# Editing a minibinder against bis(5'-nucleosyl)-tetraphosphatase

A glutamate sits in a loop between a helix and a strand of our target, bis(5'-nucleosyl)-tetraphosphatase [asymmetrical]. The starting 65-residue minibinder met it through both a salt bridge and a hydrogen bond.

Target sequence: MDKSCGVVLFNSGKVLLLRHSSISSRGGGHWDFPKGHIDDGETEIQTALRELVEETGIEQVKVVDGFRDTIIYTFSGGQEQIGKEVVFFLATTKESKVTLSHEHIDYSWLDFDSAFSRLTYDNARQVLRNAIEFYVNV

Starting binder: RNKYFIIYPDDDDDDDYEEYEEETDDPLKAVRLPSGLTLIYYLDDDGNIILVKAVRAKRVIIINQ

Modelled complex:
Amino acid sequence: MDKSCGVVLFNSGKVLLLRHSSISSRGGGHWDFPKGHIDDGETEIQTALRELVEETGIEQVKVVDGFRDTIIYTFSGGQEQIGKEVVFFLATTKESKVTLSHEHIDYSWLDFDSAFSRLTYDNARQVLRNAIEFYVNV
Amino acid sequence: RNKYFIIYPDDDDDDDYEEYEEETDDPLKAVRLPSGLTLIYYLDDDGNIILVKAVRAKRVIIINQ
């Protein structure tokens, strides 16, 4: 099972999306939440926070307790199906400055309607919907 | 109240510390990840993780008072 962890990050009614570089990623040019592969010896939340910091430079966040959502799918690796799991946490920040890593070519703080449109994948849209519903009920 | 000091790798200035203070009464904690990144955080009264700094440092010293 291939595994990544990431953060749905809110700031003042907006969510942070990043655009992947076509040079550094398969399927390049897509918009998604900050995320990356889990390292040996890390917990899911440690991975999510490390990837957030590495990809955006944002390091002052509040992780909202109780939200954990998972995307599970398969993709083809040659002649075999490979399972993929992506775990998302929900966090808020007061920081708006983003310093991108070379793996990303753009970022945007988007209101939720715009974010639903900007996201490339339906499963990420469902994660955003779940995060919004969780956040308004806390 | 609670403080942390970030000590960077050696250079010509042996006094190269950064000192930070958090206004929370909750104990500050630090964890060094396998990548070498240190996360400095606390848990608020509702159980939320509050990340206050992420840093690549030689050492982090936490003083909880």

Every structure and effect on binding here came from computation rather than experiment. Each design was made from, and compared with, the best so far, called the baseline.

## 1. Leu33Asn/Asp44Gln

Binder Leu33, on strand 3, rested against Gln46 and Arg50 of the target helix, while Asp44, on strand 4, grazed target Lys62. Predicted affinity was far lower, and no reliable pose emerged. Polar asparagine may have been a poor partner for the hydrocarbon stems of those helix residues.

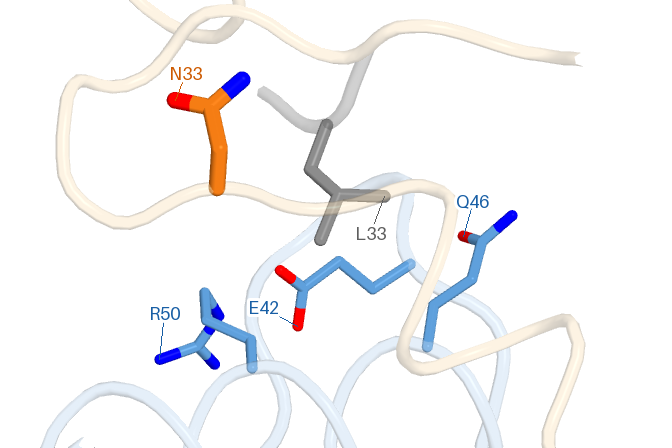
Leu33Asn overlaid on the baseline pose, with the old side chain gray, the new one orange, and target Glu42, Gln46 and Arg50 blue. These views use one predicted model apiece and draw its polar contacts as dashes; a bond that most other predictions lack is treated as absent in the text.

## 2. Leu33Glu/Ala54Lys

Charges replaced the helix-facing Leu33 and strand 5's Ala54, which touched target Val53 and hydrogen-bonded through its backbone to Glu59. The design was predicted to bind far worse, with its placement uncertain. Either charge could have been costly to bury.

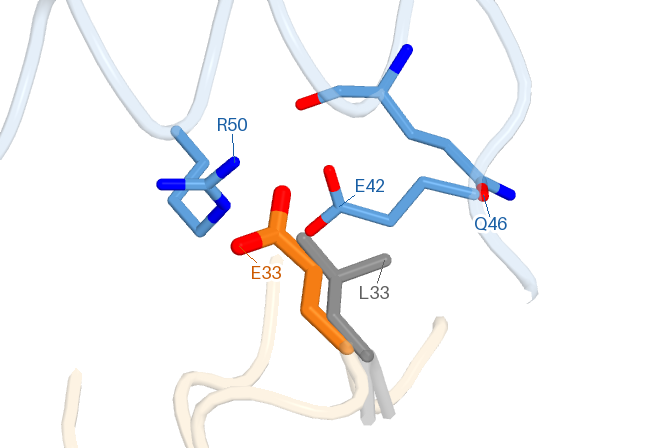
Leu33Glu overlaid on the baseline pose beside target Glu42, Gln46 and Arg50.

## 3. Ile49Tyr/Leu51Lys

On binder strand 5, Ile49 and Leu51 paired backbone to backbone with target Val63 and Val61. Leu51 also contacted target Leu49 and Glu59. These edits were expected to hurt badly, and no convincing complex formed. A bulky ring or a buried charge might have disrupted the strand pairing.

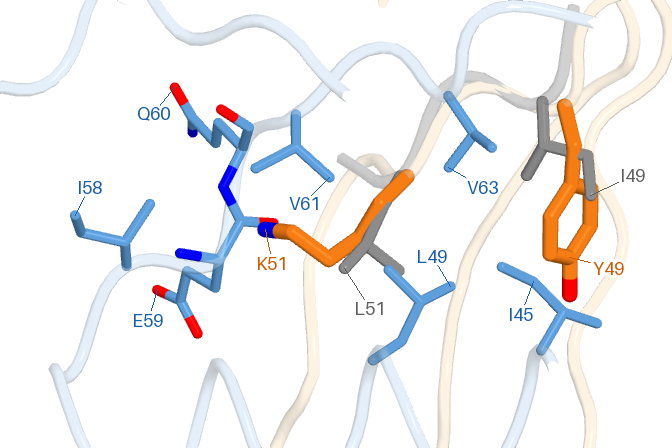
Ile49Tyr/Leu51Lys overlaid on the baseline pose near target Leu49, Glu59, Val61 and Val63.

## 4. Lys3Arg/Leu39Phe

Binder Lys3, on strand 1, had no stable target contact, while Leu39, on strand 4, met target Leu49. The design was inferior by the score. Phe39 reached target Gln46 and Arg50 as well as Leu49, so lost contacts did not explain the decline.

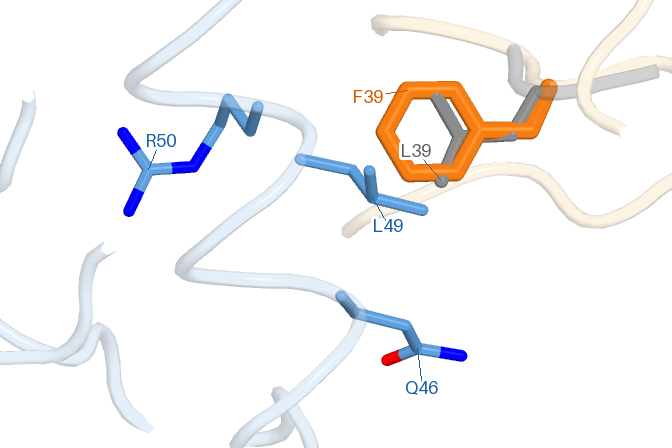
Leu39Phe beside target Gln46, Leu49 and Arg50.

## 5. Leu33Gly/Ile50Val

Two binder side chains shrank: Leu33 against the helix, and strand 5's Ile50 against target Lys62. Predicted affinity was lower. Val50 still met Lys62, but Gly33 only brushed target Gln46, and binder Ala54 lost its hydrogen bond to Glu59. Binder Val31 and Leu39 now touched Gln46, and Asp44 formed a salt bridge with Lys62, apparently too little to compensate.

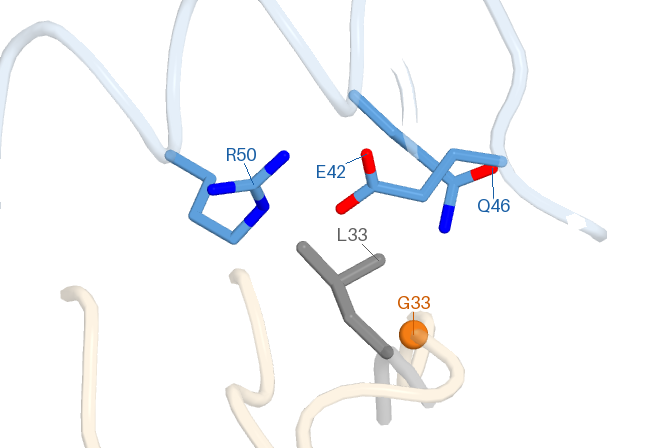
Leu33Gly beside target Glu42, Gln46 and Arg50.

## 6. Ile50Phe/Leu51Phe

Aromatic rings replaced binder Ile50, beside target Lys62, and Leu51, nestled among target Leu49, Glu59 and Val61. The result was far inferior by the score and lacked a dependable pose. The rings may have been too large to let the strands meet.

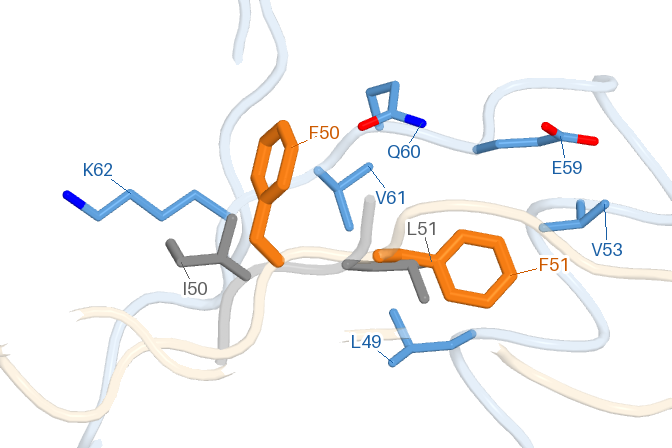
Ile50Phe/Leu51Phe near target Leu49, Val53, Glu59, Val61 and Lys62.

## 7. Leu37His/Lys53Met

Binder Leu37, on strand 4, lay against target Arg50, and Lys53, on strand 5, made the salt bridge to Glu59. Predicted affinity fell sharply, leaving the new contacts unclear. Methionine cannot form a salt bridge, and histidine may have covered the arginine's stem less well.

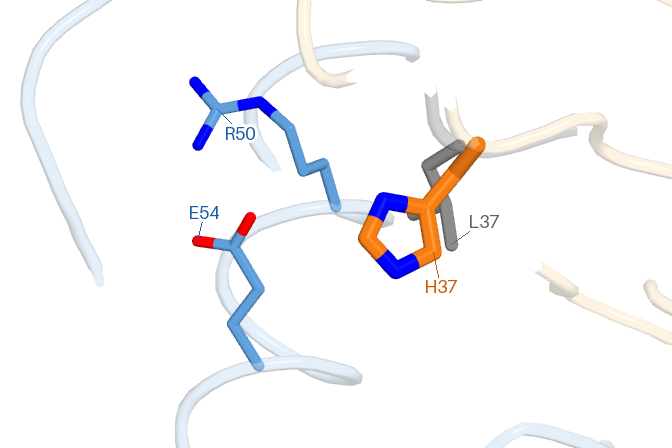
Leu37His overlaid on the baseline pose beside target Arg50 and Glu54.

## 8. Leu33Gly/Ile50Ser

Binder Leu33 again lost its helix-facing side chain, while Ile50, next to target Lys62, became serine. This design was predicted to bind far worse and could not be placed reliably. Only serine in place of valine separated it from design 5, suggesting that position 50 benefited from a nonpolar, strand-favoring residue.

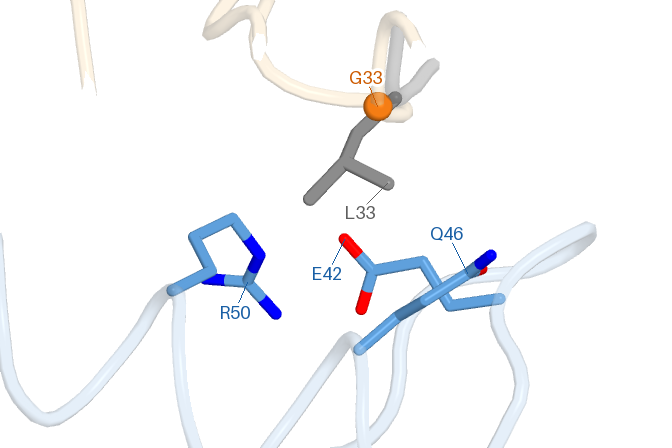
Leu33Gly overlaid on the baseline pose near target Glu42, Gln46 and Arg50.

## 9. Pro34Asn/Leu51Ile

Pro34, in a binder loop, leaned on target Gly41 and Glu42, while Leu51 paired with target Val61. The edits were expected to hurt greatly, and the pose became uncertain. Losing proline may have loosened the loop, or isoleucine's branch near the backbone may have fitted poorly.

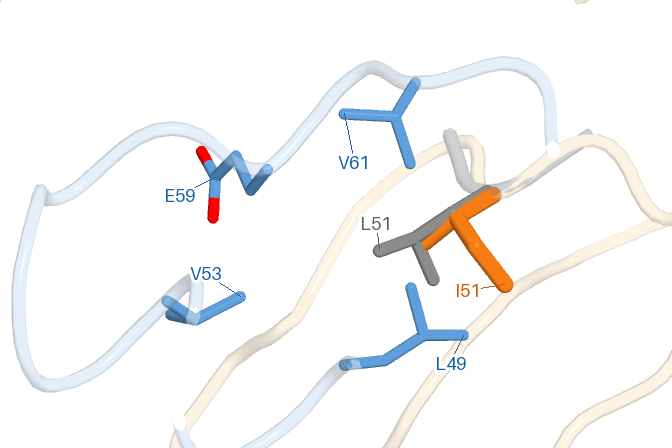
Leu51Ile overlaid on the baseline pose among target Leu49, Val53, Glu59 and Val61.

## 10. Leu43Ile/Val55Ala

Neither Leu43, on binder strand 4, nor Val55, on strand 5, consistently touched the target. Predicted affinity was higher, and both edits entered the baseline. The new residues made no lasting contact either, and binder Leu51 lost its contact with target Leu49. The contacts did not explain the gain, though a subtle adjustment of the binder's sheet might.

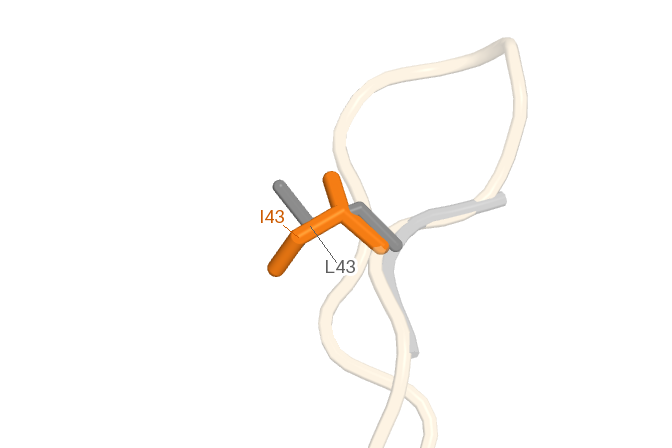
Leu43Ile, with no target residue close enough to draw.

## 11. Leu33Tyr/Leu39Glu

Both binder leucines faced the target helix, Leu33 at Gln46 and Arg50, and Leu39 at Leu49. Against the new baseline, the design was far inferior by the score, with no trustworthy pose. Glutamate probably suited its nonpolar neighbor poorly, and tyrosine may have crowded the helix.

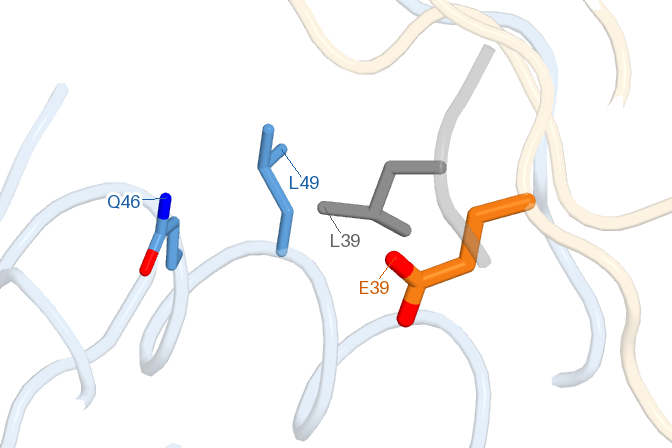
Leu39Glu overlaid on the baseline pose beside target Gln46 and Leu49.

## 12. Glu22Tyr/Ala55Val

Binder Glu22, on strand 2, became tyrosine, and Ala55 reverted to valine. Neither had a regular target partner. Predicted affinity was about the same, so the baseline stood. The replacements also stayed off the interface. This hinted that Leu43Ile mattered more in design 10, although the tyrosine clouded the comparison.

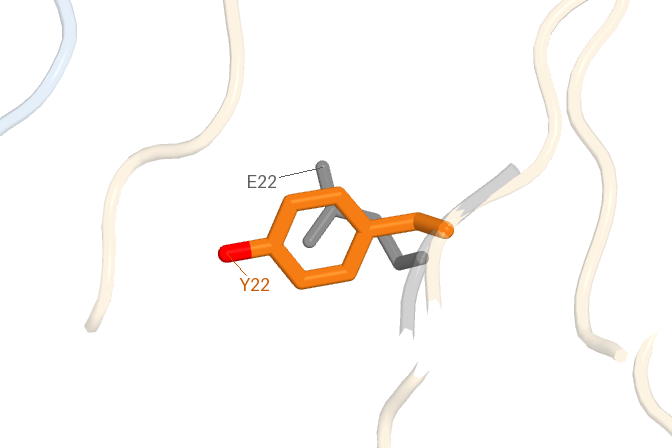
Glu22Tyr, with no target residue within drawing range.

## 13. Ile49Val/Lys53Ile

Binder Ile49 paired with target Val63, while Lys53 lay against Glu59 and bridged to its charge. The design was predicted to bind far worse. Val49 kept the Val63 contacts and binder Leu51 regained target Leu49, but Ile53 scarcely reached Glu59, and binder Ala54 lost its hydrogen bond there. Releasing that glutamate was the likeliest cause, though neither edit was tested alone.

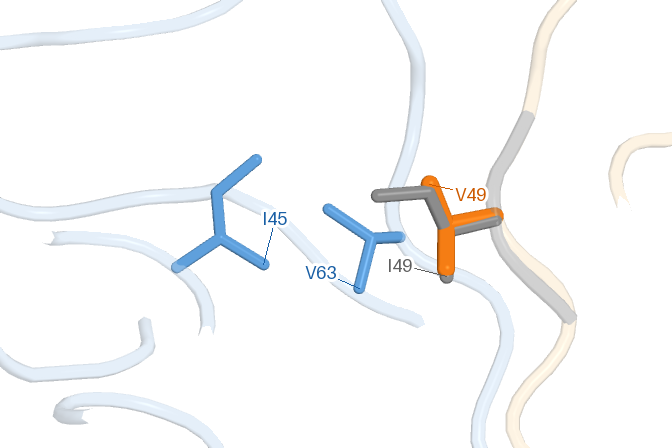
Ile49Val beside target Ile45 and Val63.

## 14. Leu33Val/Lys53Met

Valine shortened binder Leu33 at target Gln46 and Arg50, and methionine replaced Lys53 opposite target Glu59. Predicted affinity was much lower, and the binder had no clear placement. As in designs 7 and 13, the missing positive charge was a plausible contributor.

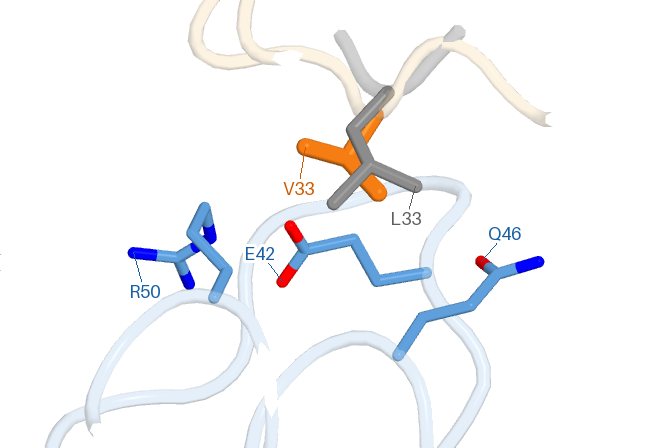
Leu33Val beside target Glu42, Gln46 and Arg50.

## 15. Asp46Arg/Asn48Phe

Asp46, in a binder loop, skimmed target Asp65. Asn48, on strand 5, hydrogen-bonded to that aspartate's backbone and touched target Lys62. The pair was expected to hurt severely and gave no credible complex. Phenylalanine's ring cannot make that hydrogen bond, a loss that perhaps outweighed any attraction between arginine and Asp65.

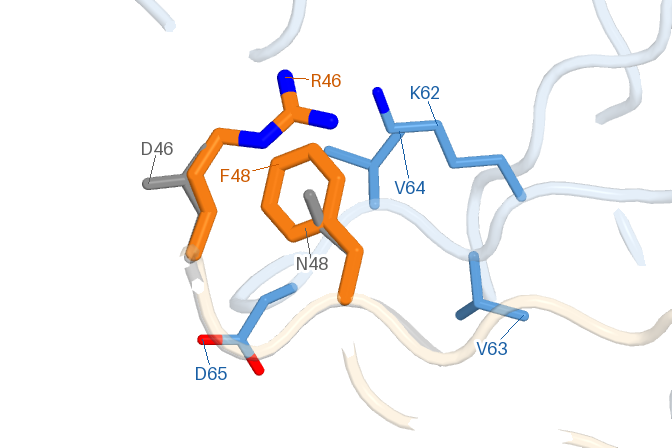
Asp46Arg/Asn48Phe near target Lys62, Val63, Val64 and Asp65.

## 16. Leu33Met/Ile50Arg

Longer side chains replaced binder Leu33, against the helix, and Ile50, against target Lys62. By the score this was far inferior, and the contacts were unresolved. The new arginine may have repelled Lys62, while flexible methionine may have fitted less snugly than leucine.

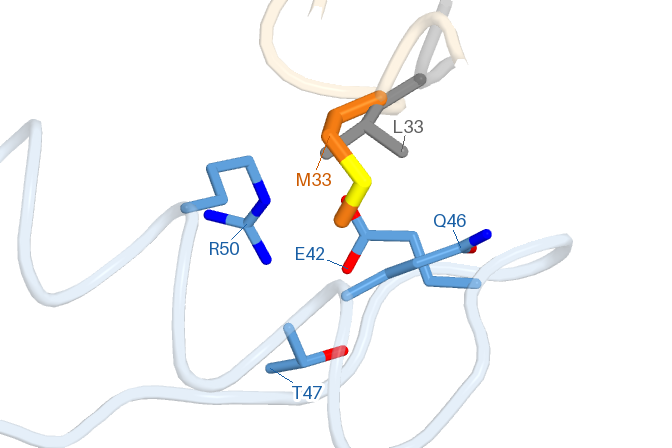
Leu33Met overlaid on the baseline pose near target Glu42, Gln46, Thr47 and Arg50.

## 17. Asp13Gly/Glu22Val

Two acidic binder residues without persistent target contacts changed: Asp13 in a loop and Glu22 on strand 2. The design was predicted to bind better and became the baseline. Neither replacement engaged the target, so contacts offered no explanation. Glycine may have eased a turn, valine may have steadied its strand, or reduced negative charge may have suited this acidic site.

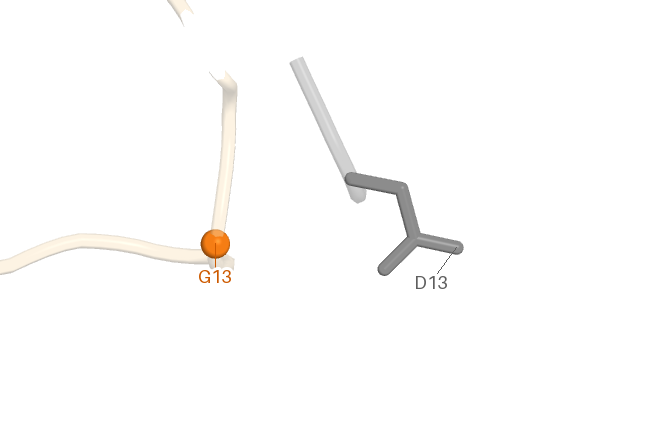
Asp13Gly, with the old binder overlaid on the new pose and no target residue near enough to draw.

## What the predictions favored

Design 17 was the best overall, carrying Asp13Gly/Glu22Val/Leu43Ile/Val55Ala, and its predicted affinity was far higher than the starting binder's.

Final binder: RNKYFIIYPDDDGDDDYEEYEVETDDPLKAVRLPSGLTLIYYIDDDGNIILVKAARAKRVIIINQ

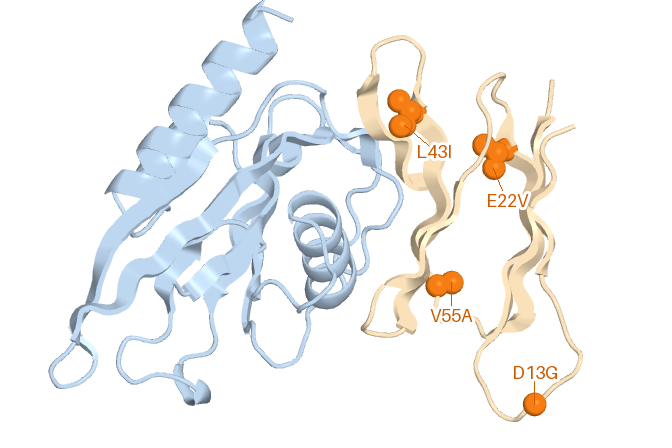
The final complex, with the target pale blue, the binder pale orange and the side chains changed from the start as orange spheres.

The predictions favored preserving the interface and editing outside it, though paired edits left most individual preferences tentative. Along the target helix, that meant medium-sized nonpolar side chains: binder Leu33, Leu37 and Leu39 covering target Gln46, Leu49 and Arg50, with Pro34 against the preceding loop.

Along the target strand, the favored binder paired its backbone through aliphatic Ile49 and Leu51, with nonpolar Ile50 beside target Lys62. Polar contacts flanked this pairing. Binder Asn48 hydrogen-bonded to target Asp65, while positive Lys53 and the backbone of small Ala54 held target Glu59. Binder Arg56, never edited, added a salt bridge to target Glu54.

The predictions argued against putting charges, polar groups or aromatic rings at the aliphatic contacts, trimming Leu33, or removing the positive charge facing target Glu59.